# Designing a nanobody against an Hsp90 activator homologue

The target is an Activator of Hsp90 ATPase homologue 1/2-like C-terminal domain-containing protein from Rhodobacterales, and the binder is a nanobody of 116 residues.

Target sequence: MTETILEKSIYLKATPAQVWAYLTDPEKLAVWFHKPSAPLVDGAYEMFGVESGDRLIWGKVLLAEPFLRLHYTFTIAPMGEQVSTVKWQLTEVAGGTNLSLRHEGMPQGVAAFDLTLAMDKGWDDHLARLRASAHSQQAQ

Starting nanobody: EVQLVESGGGLVQAGGSLRLSCAASGSFSNVFVMGWYRQAPGKQRVVVASISSDGAIHYSNSVKGRFTISRDNAKNTVYLQMNSLKPEDTAVYYCWLRDRSQRKYWGQGTQVTVSS

Here is the predicted structure of the unmutated complex.
């Protein structure tokens, strides 16, 4: 049982299917997040920095309910051997989609708090880029 | 009552092709997504391919490039063209539908067996 959970929620002017592409398609992920070597839909995965080429994130997909939910394990170098879990949920609303993130199982305690701050800010920054990218495709 | 009727399964040699179809009938709310899951012996049922009501398509990584899902919206029917079949594709294939009320419906399954 972990005590540290990050939760984020944004609204996107896009259908659940369009939002799903931003969570799974390597070329779309490369725009707002990091690039996986294959669609992020099953199996083991690694994500790479777009400019550096370094392996930044690795894990495995736990669940993919197309257009609804995507869960995967999530490890980055500062976590050592610890494994966290990222859970995405898509909910159709009038005019768009609510995209919810729950990131659980992160390291806890005083020594891990700088990582918590970095992850909290990092998710805000990435989701802002996702929103900007998704909405630029809706603009004239 | 909603019914999903699958057809097109069978025995095929590796490298061969099969086409599955699934028609949805009965009372249900608007279709949100239709598709195919499969279950190999001793394994959990996993997604193969799905198509949303607005035409977006999802494939598992193991079938992308070999399988093609399509839908006839007027008939609430989904098709799975399976090419370049491998023994690893051997499974019971289940048609699956989720409506906009998020209710799930499953077919009874059709066996696909790929021999080497």
């Amino acid at each position: 049982m972990t005590e540290t959970i990050l939760e984020k929620s944004i609204y996107l002017k896009a259908t659940p299917a369009q939002v799903w592409a931003y969570l799974t398609d390597p070329e779309k992920l490369a725009v707002w997040f990091h690039k996986p070597s294959a669609p992020l839909v099953d199996g083991a995965y690694e994500m790479f920095g777009v400019e550096s080429g370094d392996r930044l994130i690795w894990g495995k997909v736990l669940l993919a309910e197309p257009f609804l939910r995507l869960h995967y394990t999530f490890t980055i170098a500062p976590m050592g051997e610890q494994v966290s879990t990222v859970k995405w949920q898509l909910t159709e609303v009038a005019g768009g989609t609510n995209l919810s993130l729950r990131h659980e199982g992160m390291p806890q305690g005083v020594a891990a708090f700088d990582l918590t701050l970095a992850m909290d800010k990092g998710w805000d920054d990435h989701l802002a880029r996702l929103r900007a990218s998704a909405h630029s495709q809706q603009a004239q | 009552e909603v019914q999903l009727v699958e057809s097109g399964g069978g025995l095929v040699q590796a490298g061969g092709s099969l086409r599955l179809s699934c028609a949805a009938s009965g009372s249900f709310s608007n279709v949100f997504v239709m598709g195919w899951y499969r279950q190999a012996p001793g394994k959990q049922r996993v997604v193969v391919a799905s198509i949303s009501s607005d035409g977006a398509i999802h494939y598992s990584n193991s079938v992308k490039g070999r399988f093609t899902i399509s839908r006839d919206n007027a008939k609430n029917t989904v098709y799975l063209q399976m090419n370049s079949l491998k023994p690893e594709d051997t499974a019971v294939y289940y048609c699956w539908l989720r409506d906009r009320s998020q209710r799930k419906y499953w077919g009874q399954g059709t066996q696909v067996t790929v021999s080497s």

The site centres on the target's loop residues P66 and F67, flanked by E65 and L68. Around them lie T15 and the helical A17, Q18 and W20, the loop residues P39, V41 and D42, and the strand residue E92. Nanobody positions are numbered sequentially along the chain, without an antibody numbering scheme. All structures and binding changes here come from computer prediction, and none has been measured in the lab.

## CDR1 and CDR3 at the acidic edge

What happens when the starting nanobody receives V31K, in CDR1? Predicted affinity rises sharply. The valine has no lasting contact with the target, whereas lysine forms a salt bridge with the target's E92. The binder's R98 also gains a hydrogen bond to the backbone of target P66. There are losses too: the binder's F32 leaves target P16 and F67, and its D54 gives up a hydrogen bond to target T15. The new polar contacts apparently outweigh these, and V31K is carried forward.

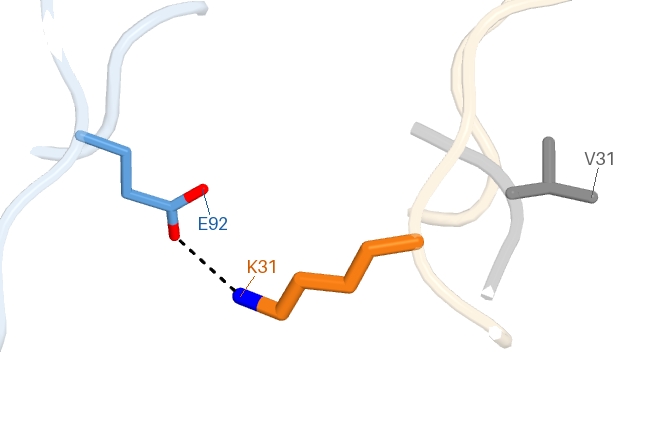
V31K beside the target's E92, with the old side chain in gray, the new one in orange and target residues in blue. In every panel, a dashed line is a polar contact in that particular model; the discussion ignores those that don't recur across predictions.

How does the design respond to K104L, in CDR3? The modelled interface deteriorates greatly. The lysine makes a salt bridge with the target's E65, and leucine finds no regular partner. The cost could come from losing the charge pair, from putting a nonpolar group near an acid, or from both. The lysine stays for now.

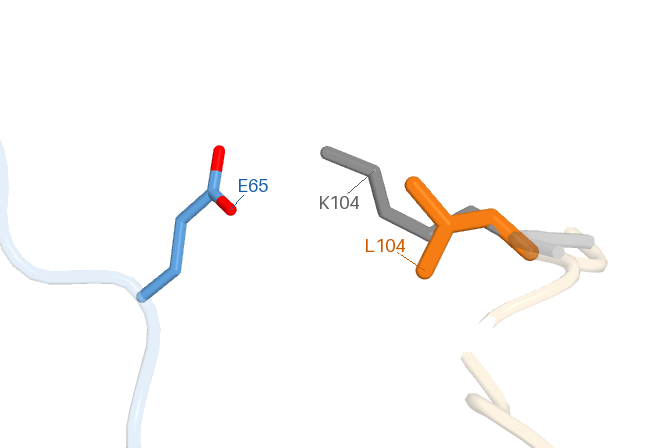
K104L and the target's E65.

## Around the target's F67 and L68

Suppose S52L in CDR2 is combined with Q102S and K104S in CDR3: what follows? This variant is predicted to bind far worse, and it has no reliable placement on the target. Beforehand, the binder's S52 rests against target F67, Q102 against L68, and K104 pairs with E65. Leucine may crowd the aromatic ring while the serines shorten useful side chains, but these effects cannot be separated. All three replacements are dropped.

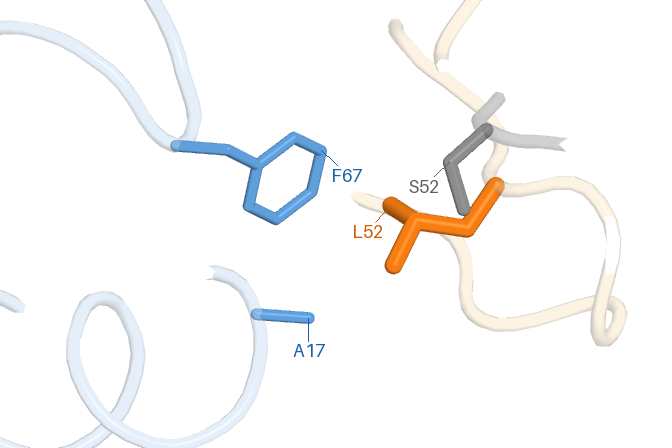
S52L with the target's A17 and F67.

What is the combined effect of A56L and I57M in CDR2 and R98L in CDR3? The predicted effect is strongly negative, and how the variant would sit is uncertain. In the best design so far, the binder's A56 lies against target F67, and I57 only grazes it. R98 both leans on target L68 and hydrogen-bonds to the P66 backbone. A leucine side chain cannot donate that bond, which makes R98L a plausible suspect, though this round does not isolate it. The set is discarded.

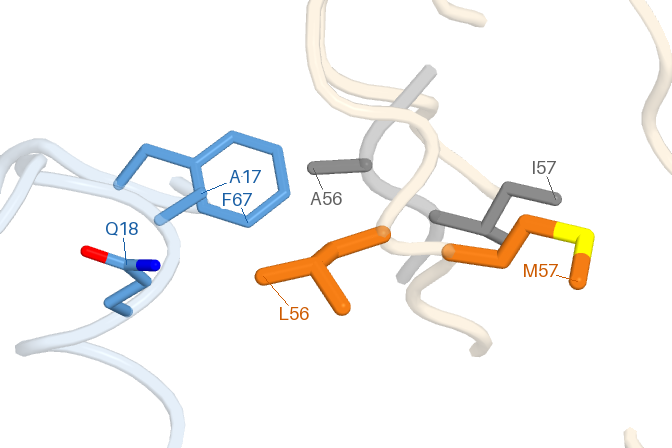
A56L and I57M near the target's A17, Q18 and F67.

Where do A56Y and Y59T in CDR2, together with K104S in CDR3, take the design? Predicted affinity rises. Where alanine touches target F67, tyrosine reaches the target's helix, lying against A17 and Q18 and hydrogen-bonding to Q18. A ring with a polar tip suits this mix of a methyl group and an amide. Binder position 59 only brushes target V41, before and after. Meanwhile, the binder's D54 regains its hydrogen bond to T15, and its framework residue K64 settles against target P39.

S104 loses the salt bridge to target E65, so that bridge is dispensable in this combination, despite the result with leucine. The tyrosine is a likely contributor to the gain, but it is not tested alone. All three replacements are carried forward.

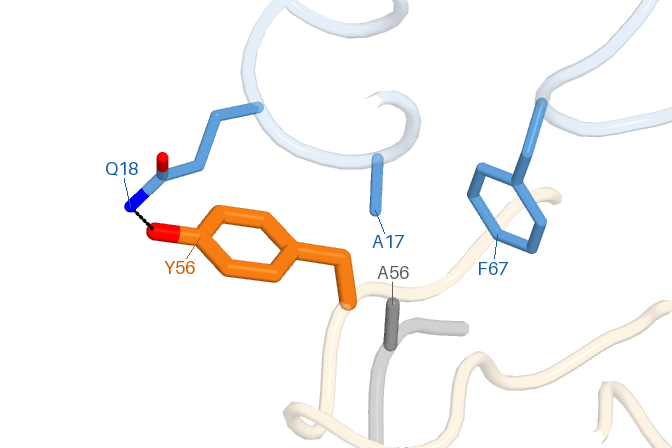
A56Y among the target's A17, Q18 and F67.

## CDR2 facing the target's T15

What does D54F do to the best design so far? It is expected to reduce affinity severely, and the prediction no longer settles on a trustworthy complex. The aspartate sits against the target's T15 and hydrogen-bonds to it. Phenylalanine has no polar group to take over that bond, and its bulk may be a further burden. It is not kept.

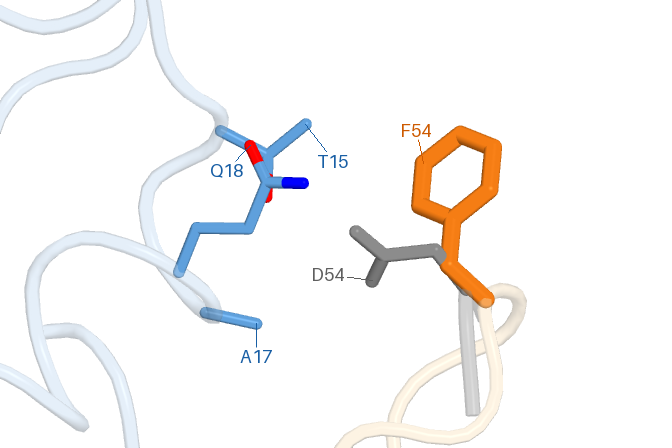
D54F, laid onto the earlier design's pose, with the target's T15, A17 and Q18.

What about D54E at the same position? Predicted affinity is essentially unchanged. Glutamate preserves both the hydrogen bond and the close contact with target T15, suggesting that the site can absorb an extra methylene when the carboxylate remains. With nothing gained, aspartate stays.

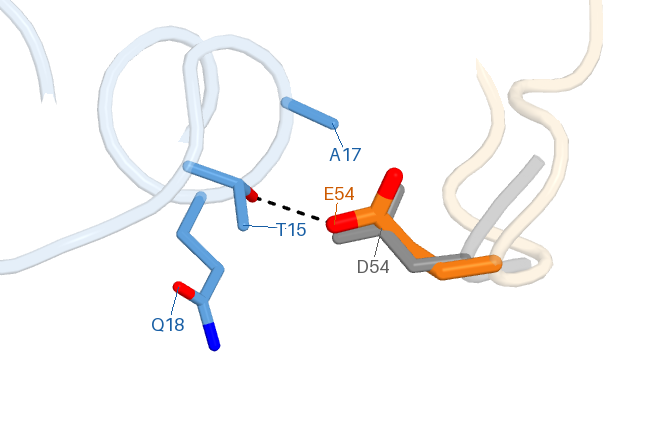
D54E with the target's T15, A17 and Q18.

And how does D54A fare? The design is predicted to bind much worse. Alanine loses its hold on target T15, and a new contact between the binder's Y56 and target F67 does not compensate. Since a small and a large nonpolar residue both fare badly while glutamate is tolerated, the polar group seems to matter more than size. Aspartate is retained.

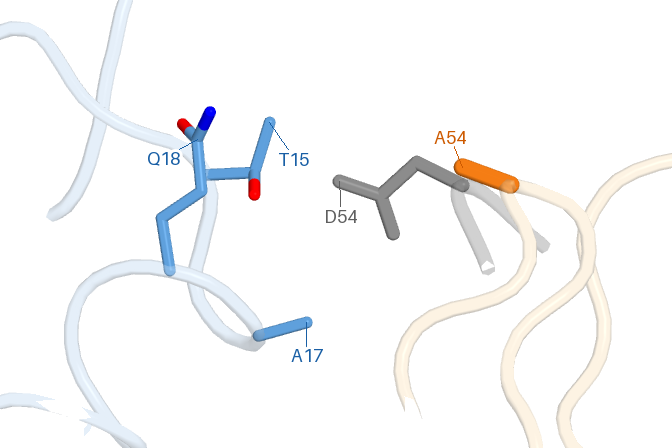
D54A with the target's T15, A17 and Q18.

## Against the target's P66 loop

What comes of R98I, alone in CDR3? Predicted affinity falls steeply, and the nanobody's position becomes uncertain. Arginine is long enough to lie along target L68 while donating a hydrogen bond to the backbone of P66. Short, branched isoleucine offers only nonpolar contact, probably too little for this spot. The result also strengthens the suspicion about R98L. Arginine stays.

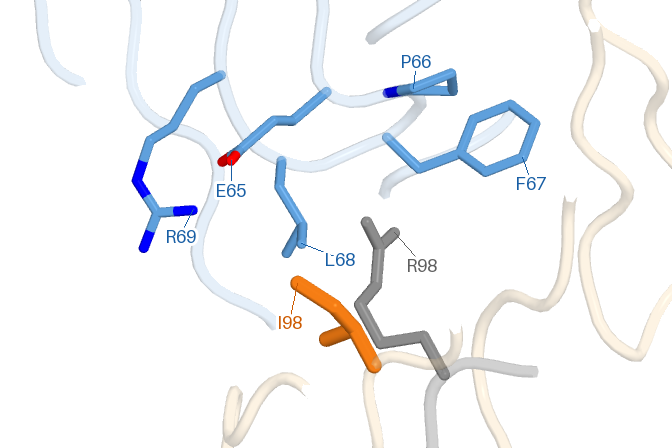
R98I beside the target's E65, P66, F67, L68 and R69.

How does S50G, in CDR2, affect the complex? The modelled interface improves. Serine rests against target P66, whereas glycine makes only a glancing contact with F67. The binder's W96 now meets P66 instead. Removing the side chain may let the loop settle against tryptophan, whose flat ring is a good partner for proline. S50G is carried forward.

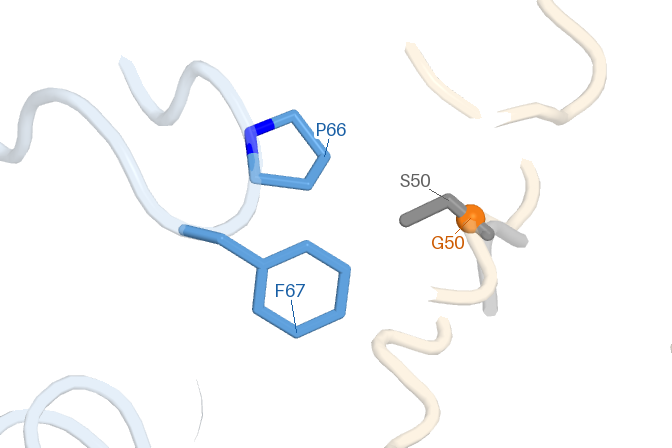
S50G next to the target's P66 and F67.

With glycine in place, what does G50K bring? The predicted effect is heavily negative, with no dependable binding arrangement. Glycine hardly meets target F67, but a sparse contact need not mean spare room. A long, charged lysine probably cannot fit where the target's P66 and F67 approach the nanobody. Glycine remains.

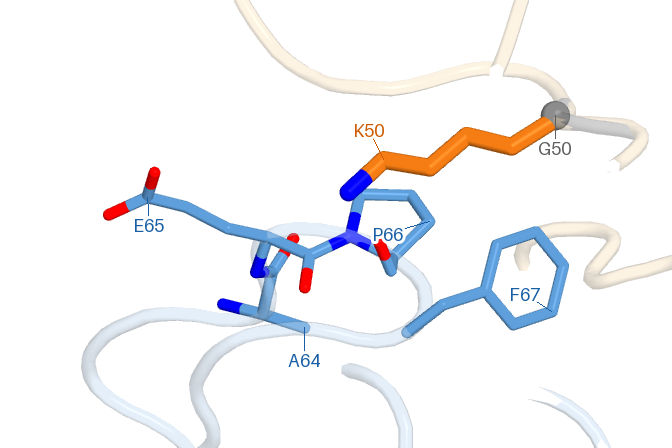
G50K, laid onto the earlier design's pose, with the target's A64, E65, P66 and F67.

What if three consecutive CDR2 residues change, as G50D, I51R and S52F? The variant is predicted to bind far worse and cannot be placed with confidence. The original G50 and I51 just skim target F67, while S52 sits against it. Adding charges and a large ring beside this nonpolar loop plausibly overfills the space, though no single replacement can be blamed. None is kept.

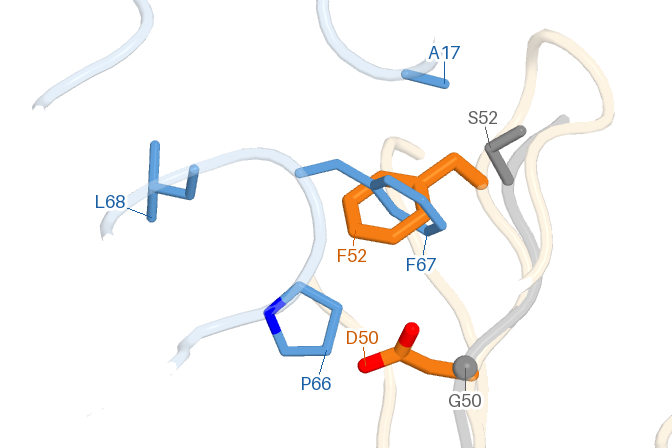
S52F and G50D, laid onto the earlier design's pose, with the target's A17, P66, F67 and L68.

## Across the three CDRs

What is the result of R100G, in CDR3? The design is predicted to bind about as well as before. In the starting complex this arginine pairs with the target's E92, but in the best design so far it has no persistent contact, and E92 pairs with the binder's K31. Glycine makes no steady contact either, so there seems little to lose or gain. The replacement is not adopted.

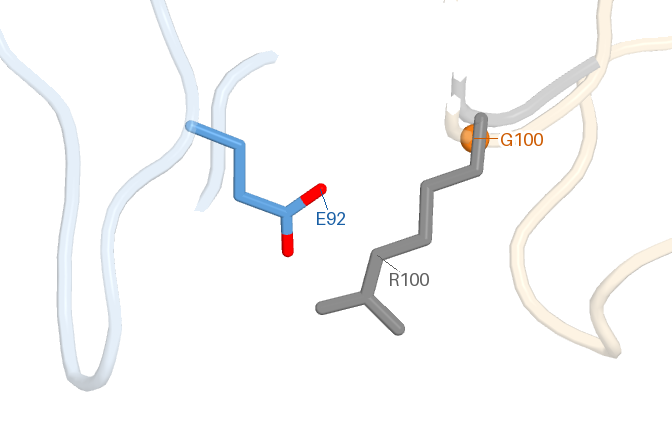
R100G and the target's E92.

How do K31P in CDR1 and G50S and T59D in CDR2 work out together? They are expected to reduce affinity. Proline only grazes target E92, so the salt bridge disappears. Serine at position 50 returns to target P66, while the binder's framework residue V47 loses its contact with that proline. Position 59 stays at the fringe of target V41. Giving up two earlier favorable replacements could explain the decline, although the shares are unknown. The set is dropped.

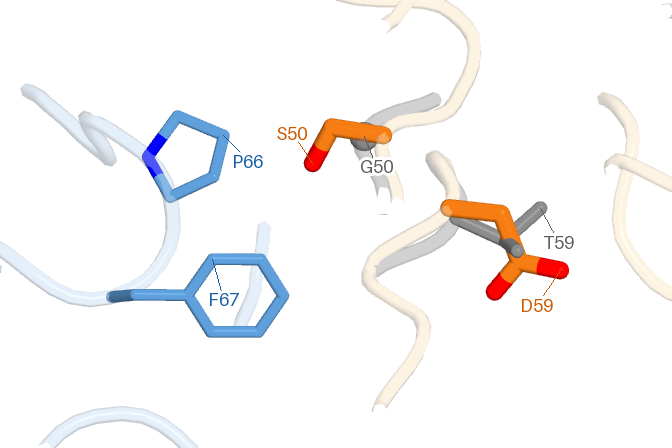
G50S and T59D, shown with the target's P66 and F67.

What happens with V33F in CDR1 plus S52L and T59S in CDR2? The modelled interface deteriorates badly, leaving no credible docked structure. The binder's V33 and S52 both lie against target F67, while T59 scarcely reaches V41. Enlarging both neighbors of the ring may shut it out. Every variant with a larger residue at position 52 fares poorly, but always alongside other replacements. These three are discarded.

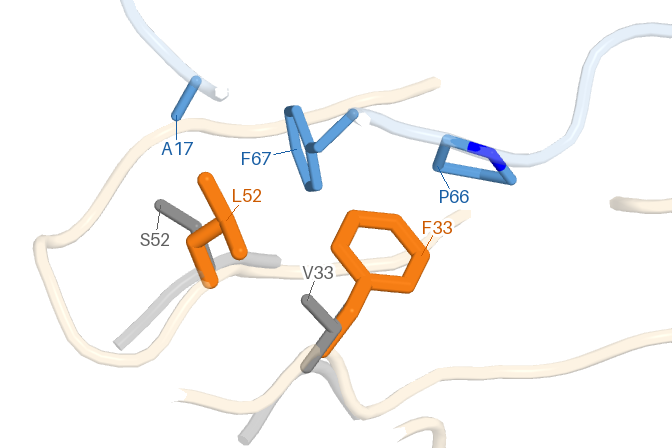
S52L and V33F, laid onto the earlier design's pose, with the target's A17, P66 and F67.

## What the target wants

The best design overall carries V31K, S50G, A56Y, Y59T and K104S. It is predicted to bind far better than the starting nanobody, and its interface is modelled with confidence.

Final nanobody: EVQLVESGGGLVQAGGSLRLSCAASGSFSNKFVMGWYRQAPGKQRVVVAGISSDGYIHTSNSVKGRFTISRDNAKNTVYLQMNSLKPEDTAVYYCWLRDRSQRSYWGQGTQVTVSS

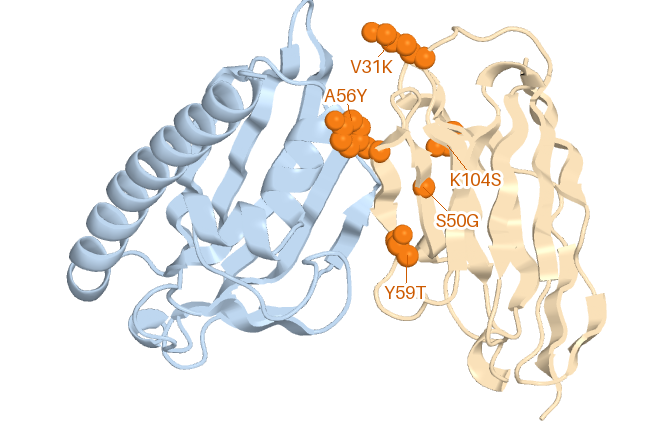
The final complex, with the target in pale blue, the binder in pale orange and the side chains that differ from the start as orange spheres.

At the centre, the predictions favor a close fit around the target's P66 and F67. The binder's V47, H58 and W96 meet the proline, while V33, S52, Y56 and H58 surround the phenylalanine. Glycine is preferred at position 50, and compact residues appear safest at 33 and 52.

Around that core, the predictions favor well-placed polar groups: lysine at binder position 31 for target E92, aspartate or glutamate at 54 for T15, and arginine at 98 for the P66 backbone and L68. Tyrosine at 56 appears to suit the target's A17 and Q18. The binder's H58 also hydrogen-bonds to W20, N61 bonds to P39 and D42, and K64 rests on P39, though these three positions are never varied.

Binder position 100 tolerates losing its side chain, and 104 can be serine in the final combination. The predictions argue against bulk or charge at 50, nonpolar replacements at 54 and 98, and leucine at 104.